# Nanobody edits at the surface of a Thermofilaceae thioredoxin domain

The binder covers a patch of loops, bordered by helices and strands, on a thioredoxin domain-containing protein from Thermofilaceae. The patch mixes aromatic and aliphatic side chains with exposed backbone and charged groups. All structures and binding effects described here come from computation rather than measurement.

Target sequence, possibly one domain of the protein: MGVRCVPTVILFKAAHRYIFWCLEVGLLDVSVEQAENYLRSMRVVVLDFYAEWCIPCKAVEEVLDQVSKAFRSSTDVAFLRIDVDRDKRAVERFEVYGLPTVIVFQKGLEVRRFTGVPRNFAIELARLIKSLS

Starting nanobody (VHH): QVQLQESGGGLVQAGGSLRLSCAASGITIRGASLAWYRQTPGKQRERIAIIIPSGIAVYVDSVKGRFTISRDDAKNTMYLQMNSLIPEDTAVYYCNLILWGYDGPEHFWGRGTQVTVSS

This is the structural model for those sequences.
């Protein structure tokens, strides 16, 4: 698991501060609130919804782990996952009524939703992310 | 053979309450998502409540605060508690069981039960 950091300048009451914004590479566990922060700041977000009782979710996450490696040099693409049992707000906020579910966002707007484990998931997902660049 | 049997429907005066039940056979509800839909003549079925295996429930605005979906996995049954009923709640109510898996969702439906709310 790698971490990538970029400098960000924040102005506050005429004060000038540098903040290094660090992103973990790979599938990152987040809360709904953290996911919203990524949705506001990233060009593309791939958001995986899972739970421990969801056996096929493991197959989806293996695909996401592999696809995320193809985009590890991209600083504006994030791969996230939310445990729907750990953060109960996810079900209503993202309308996730079954698992596995993966939602792709561009500039904070949902552009595609995958349910189950599609036969060509890795290829379709990678092509979609490239098309949104 | 998967069967879903609704019960508890009927005629009720406005302001009253009903509790709908949906008993499943031939399949366990454990691990499935469960929903209630309703349909009035000439309109498409509307999902009004859904509950996932962990017990998290979501409602449409028109029933929030009045209806409660619940599940009893040990009894293989789900419920819809309907309070403060209004004539607009008059509809056929269907239970729905949703299995999730590798091939995406598989839906099973009950035959429906009529709820009629009179003034």
């Amino acid at each position: 698991m790698g971490v990538r950091c970029v400098p960000t300048v924040i102005l506050f009451k005429a004060a000038h501060r540098y903040i290094f914004w660090c992103l973990e590479v790979g599938l990152l566990d987040v809360s709904v609130e953290q996911a919203e922060n990524y949705l506001r700041s990233m060009r593309v977000v791939v958001l995986d919804f899972y739970a421990e009782w969801c056996i096929p979710c493991k197959a989806v996450e293996e695909v996401l782990d592999q696809v995320s490696k193809a985009f590890r040099s991209s600083t504006d693409v994030a791969f996230l996952r939310i445990d729907v049992d750990r953060d109960k707000r996810a079900v209503e906020r993202f309308e996730v009524y079954g698992l596995p579910t993966v939602i792709v966002f561009q500039k904070g707007l949902e552009v595609r939703r995958f349910t189950g484990v599609p036969r060509n998931f890795a290829i379709e997902l990678a092509r979609l992310i490239k098309s949104l660049s | 053979q998967v069967q879903l049997q609704e019960s508890g429907g009927g005629l009720v005066q406005a302001g009253g309450s009903l509790r709908l039940s949906c008993a499943a056979s031939g399949i366990t509800i454990r691990g499935a998502s469960l929903a209630w839909y309703r349909q009035t003549p000439g309109k498409q079925r509307e999902r009004i409540a859904i509950i996932i295996p962990s017990g998290i429930a979501v409602y449409v605005d028109s029933v929030k605060g009045r209806f409660t979906i619940s599940r009893d996995d040990a009894k293989n049954t789900m419920y819809l508690q309907m309070n403060s009923l209004i004539p607009e709640d008059t509809a056929v109510y269907y239970c729905n069981l949703i299995l999730w898996g590798y091939d995406g969702p598989e839906h099973f439906w009950g035959r429906g039960t009529q709820v009629t709310v009179s003034s």

Numbering runs sequentially along each chain and follows no antibody scheme. Every edit is in the binder, and each design is compared with the running best, initially the starting nanobody.

## V58G + G104R

For V58G + G104R, the predicted binding verdict is strongly unfavorable. In the starting design, V58 in CDR2 rests against target V91, E92 and Y97, while G104 in CDR3 grazes target G116. The variant has no reliable modelled placement. Removing the valine side chain may leave a gap, and arginine may crowd the target, but the two effects cannot be separated.

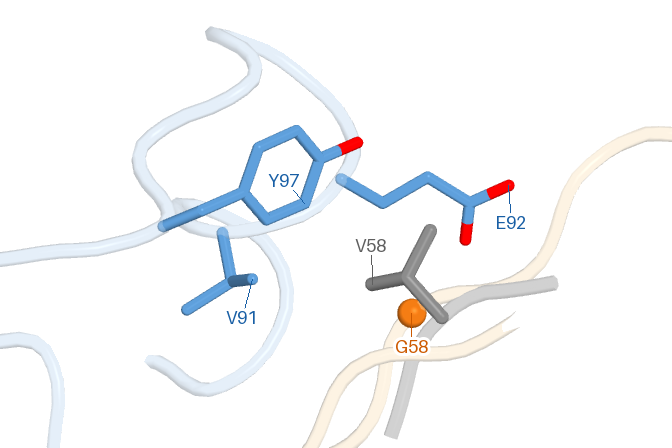
V58G near target V91, E92 and Y97, with the old side chain in gray, the new one in orange and target residues in blue. In every panel, a dashed line is a polar contact in that particular model; the description keeps to bonds found in a majority of the models.

## W100N

W100N pushes predicted binding downward. The CDR3 tryptophan lies against target Y97, G98, L99 and T115 and hydrogen-bonds to the Y97 backbone. With asparagine, the position of the binder becomes uncertain. A small polar amide probably cannot replace a broad aromatic face over this loop.

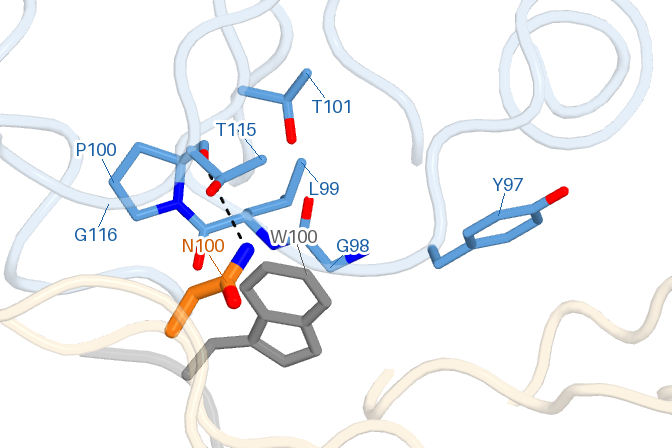
W100N beside target residues Y97 to T101, T115 and G116.

## V58K

With V58K, the binder is predicted to hold the target far less firmly. Lysine might seem a natural partner for target E92, but no dependable complex emerges. A long, charged chain is probably a poor substitute for compact valine against target V91 and Y97, a reading consistent with the earlier design containing V58G.

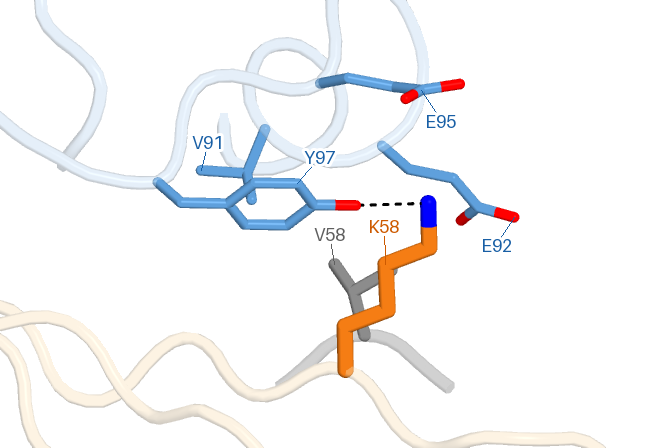
V58K near target V91, E92, E95 and Y97.

## I50S

The computed verdict on I50S is strongly unfavorable. I50 in CDR2 meets target Y97, which binder R47, I52 and V58 also surround. Serine leaves the binding arrangement unresolved, plausibly because it removes hydrophobic surface from the cradle around that tyrosine.

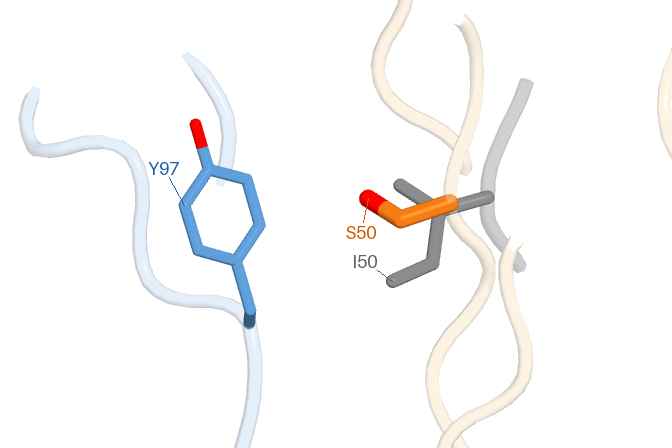
I50S beside target Y97.

## I56N + G101K + Y102G

Together, I56N + G101K + Y102G drive predicted binding sharply down. I56 in CDR2 normally leans on target K88 and V91. In CDR3, G101 skims target P56, L99, P100, G116 and V117, while Y102 covers target P56 and V117 and forms a backbone hydrogen bond with the latter. The variant cannot be placed with confidence. Lost nonpolar surface and a lysine in tight quarters are both possible causes.

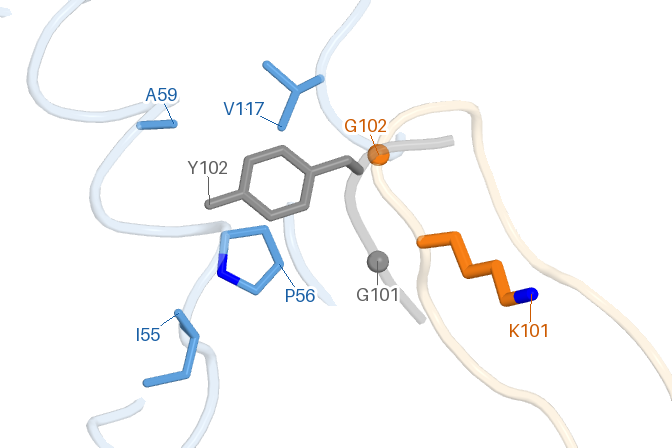
Y102G and G101K, with the variant laid onto the earlier design's pose, near target I55, P56, A59 and V117.

## I29F

With I29F, the binder is expected to hold the target about as firmly as before. Neither isoleucine nor phenylalanine at this CDR1 position makes lasting contact with the target, so the larger ring apparently has little to offer. The edit is not kept.

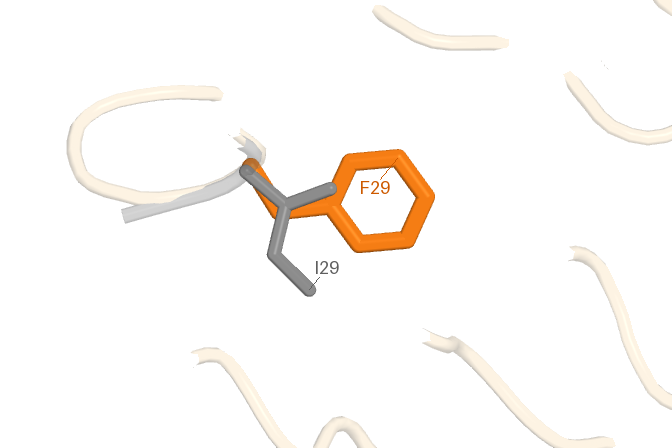
I29F, with no target residue close enough to be drawn.

## S33Y + I50L + Y102R

For S33Y + I50L + Y102R, the binding prediction is much less favorable. The edits remove the hydrogen bond from S33 in CDR1 to the target Y97 backbone, reshape the I50 contact with Y97, and replace the ring over target P56 and V117 with a charged chain. No trustworthy placement results. Crowding around Y97 or the loss of aromatic packing could be responsible.

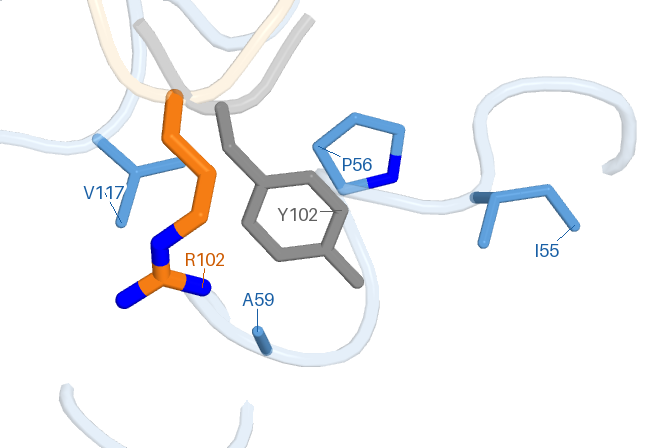
Y102R near target I55, P56, A59 and V117.

## I50Y + S54T + G104Q

I50Y + S54T + G104Q lowers predicted binding. Binder Y50 retains target Y97 and reaches V96. T54 in CDR2 preserves the serine's hydrogen bond to target D85 and adds packing against D85 and target W53. Q104 brushes target T115 in place of G116.

Elsewhere, binder W100 trades its hydrogen bond to the target Y97 backbone for bonds to the backbone of target L99 and P100, and settles against P100. Binder Y102 loses its packing with target V117. This CDR3 rearrangement may outweigh the added contacts, and the starting design remains the running best.

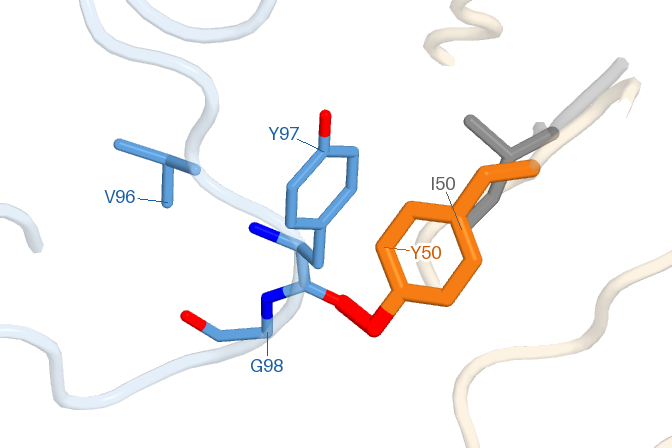
I50Y beside target V96, Y97 and G98.

## P53W + W100Y

With P53W + W100Y, the binder is predicted to hold the target more firmly. The CDR2 proline touches only target W53. Its tryptophan replacement keeps that contact, extends to target V84, G98 and L99, and hydrogen-bonds to target D85, which binder S54 releases. Binder V58 also loses touch with target V91.

Binder Y100 still covers target Y97, G98 and L99, though without the T115 contact or the hydrogen bond to Y97. The broader reach at position 53 is a plausible source of the gain, but neither edit is tested alone. Both enter the running best.

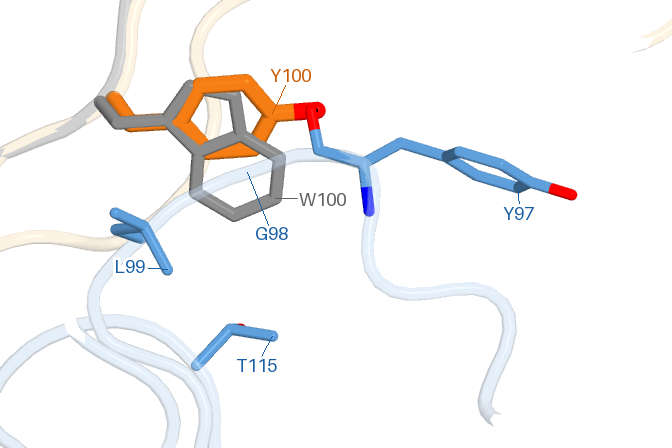
W100Y beside target Y97, G98, L99 and T115.

## I52M + G104L

The modelled verdict on I52M + G104L is strongly unfavorable. I52 in CDR2 fits against target V91 and Y97, and G104 lightly meets target T115 and G116. The variant has no well-defined docking position. Methionine may fit less snugly than branched isoleucine, or position 104 may lack room for a side chain, as the earlier arginine and glutamine designs also suggest.

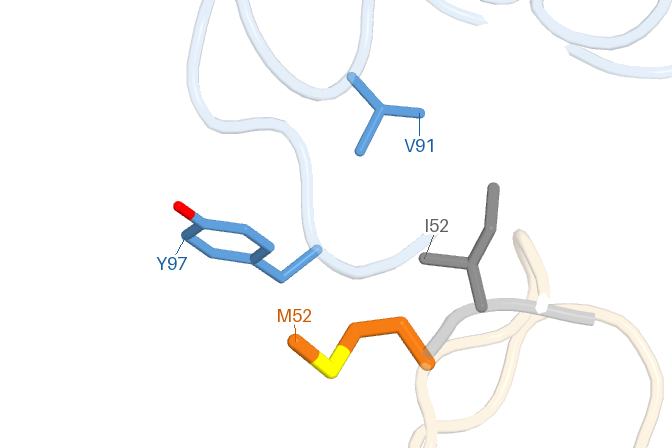
I52M beside target V91 and Y97.

## G31Q

G31Q moves predicted binding upward. The CDR1 glycine only grazes target W53, whereas glutamine lies against it. The longer side chain probably helps by covering more of the indole ring, and the edit joins the running best.

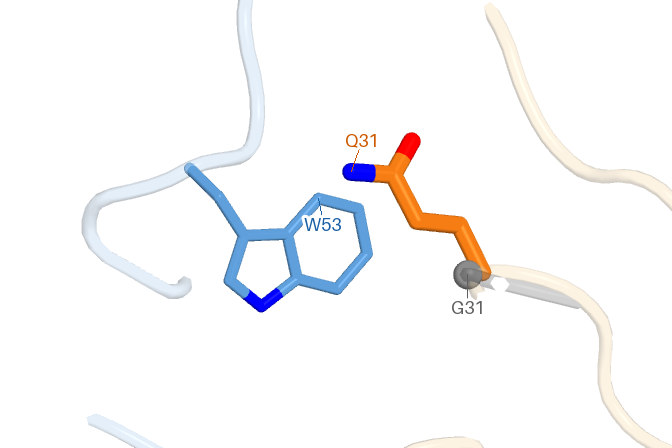
G31Q beside target W53.

## S33P + Y102W

With S33P + Y102W, the binder is expected to hold the target far less firmly. Proline exchanges the serine's hydrogen bond to target Y97 for packing against that residue. Binder W102 keeps target V117 and reaches R119, but gives up target P56 and the backbone bond to V117, which passes to binder G101. Binder W53 and Y100 both leave target Y97, and Y100 gains T115. The larger ring may fit poorly beside target P56, although the pair does not isolate this effect.

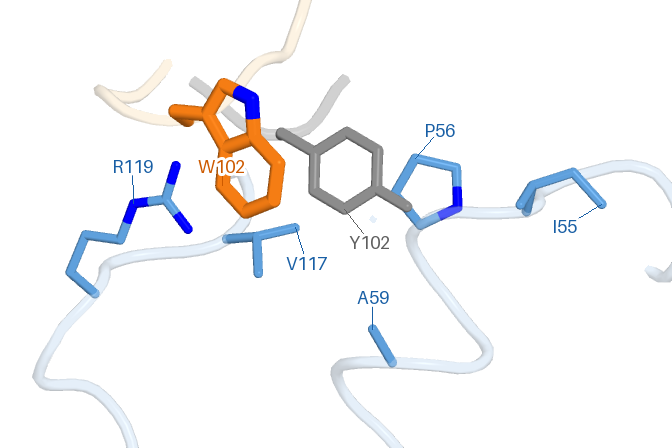
Y102W near target I55, P56, A59, V117 and R119.

## S33P + L99H + P105S

For S33P + L99H + P105S, the predicted binding verdict is favorable. P33 again forgoes the serine's hydrogen bond and now sits against both target Y97 and G98. In CDR3, S105 hydrogen-bonds to target T115, which proline only brushes. Binder position 99 has no persistent target contact as either leucine or histidine.

Binder Y100 shifts from target Y97 toward T115 and G116, G101 gains a backbone bond to target V117, and binder W53 lets go of target Y97 and G98. The new hydrogen bonds may contribute, but no edit can be credited individually. Proline at 33 is evidently tolerated here, which casts further suspicion on Y102W in the preceding design. All three edits enter the running best.

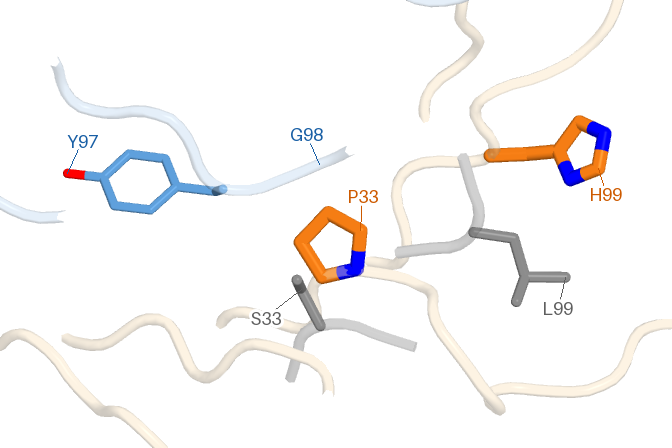
S33P and L99H, shown with target Y97 and G98.

## Y100R

Y100R sends predicted binding steeply downward. The tyrosine spans target G98, L99, T115 and G116, and with arginine the complex is no longer reliably defined. Alongside W100N, this suggests that the site prefers an aromatic ring to a polar or charged chain.

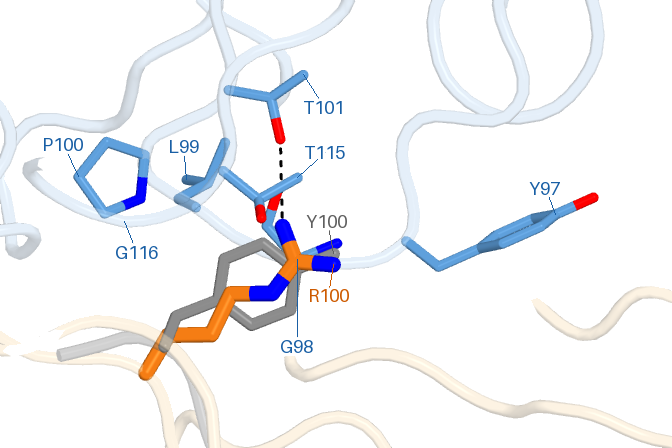
Y100R beside target residues Y97 to T101, T115 and G116.

## P33L

With P33L, the modelled hold on the target is much weaker. Leucine keeps target Y97 but loses G98. Binder W53 regains target G98, while binder Y100 moves from target G116 to P100. These modest exchanges do not explain the size of the drop. The site may simply require a compact residue, which would fit the serine, proline and tyrosine designs.

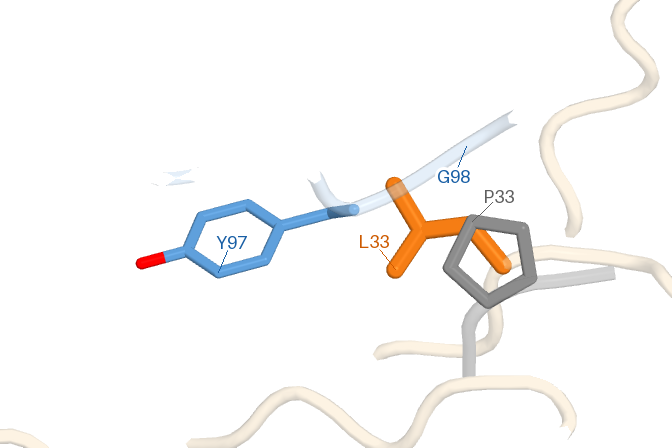
P33L beside target Y97 and G98.

## The final design

The best design overall carries G31Q + S33P + P53W + L99H + W100Y + P105S. Its interface is modelled with confidence, and it is predicted to bind far better than the starting nanobody.

Final sequence: QVQLQESGGGLVQAGGSLRLSCAASGITIRQAPLAWYRQTPGKQRERIAIIIWSGIAVYVDSVKGRFTISRDDAKNTMYLQMNSLIPEDTAVYYCNLIHYGYDGSEHFWGRGTQVTVSS

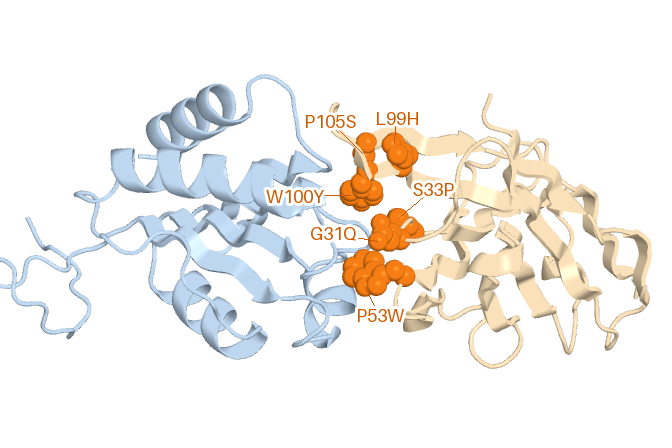
The whole final complex, with the target in pale blue, the binder in pale orange and side chains that differ from the start as orange spheres.

## What the predictions favor on this target

The predictions favor enclosing target Y97 with binder P33, framework R47 and the isoleucines at 50 and 52, with I56 extending the cover to target K88 and V91. Around target W53, they favor glutamine at 31 and, on the evidence of a paired edit, tryptophan at 53, which also reaches target V84, L99 and D85.

In CDR3, the favored arrangement has an aromatic ring at 100 over target G98 and L99, and tyrosine at 102 against target P56 and V117. Glycines at 101 and 104 form backbone hydrogen bonds with target V117, D103 rests against target R119, and a small hydroxyl side chain at 105 bonds to target T115.

The clearest things to avoid are leucine at 33, serine at 50, asparagine or arginine at 100, and lysine at 58, although V58 is not among the final contacts. Replacing Y102 or adding side chains at 101 or 104 is also disfavored, with less certainty because those edits appear only in combinations.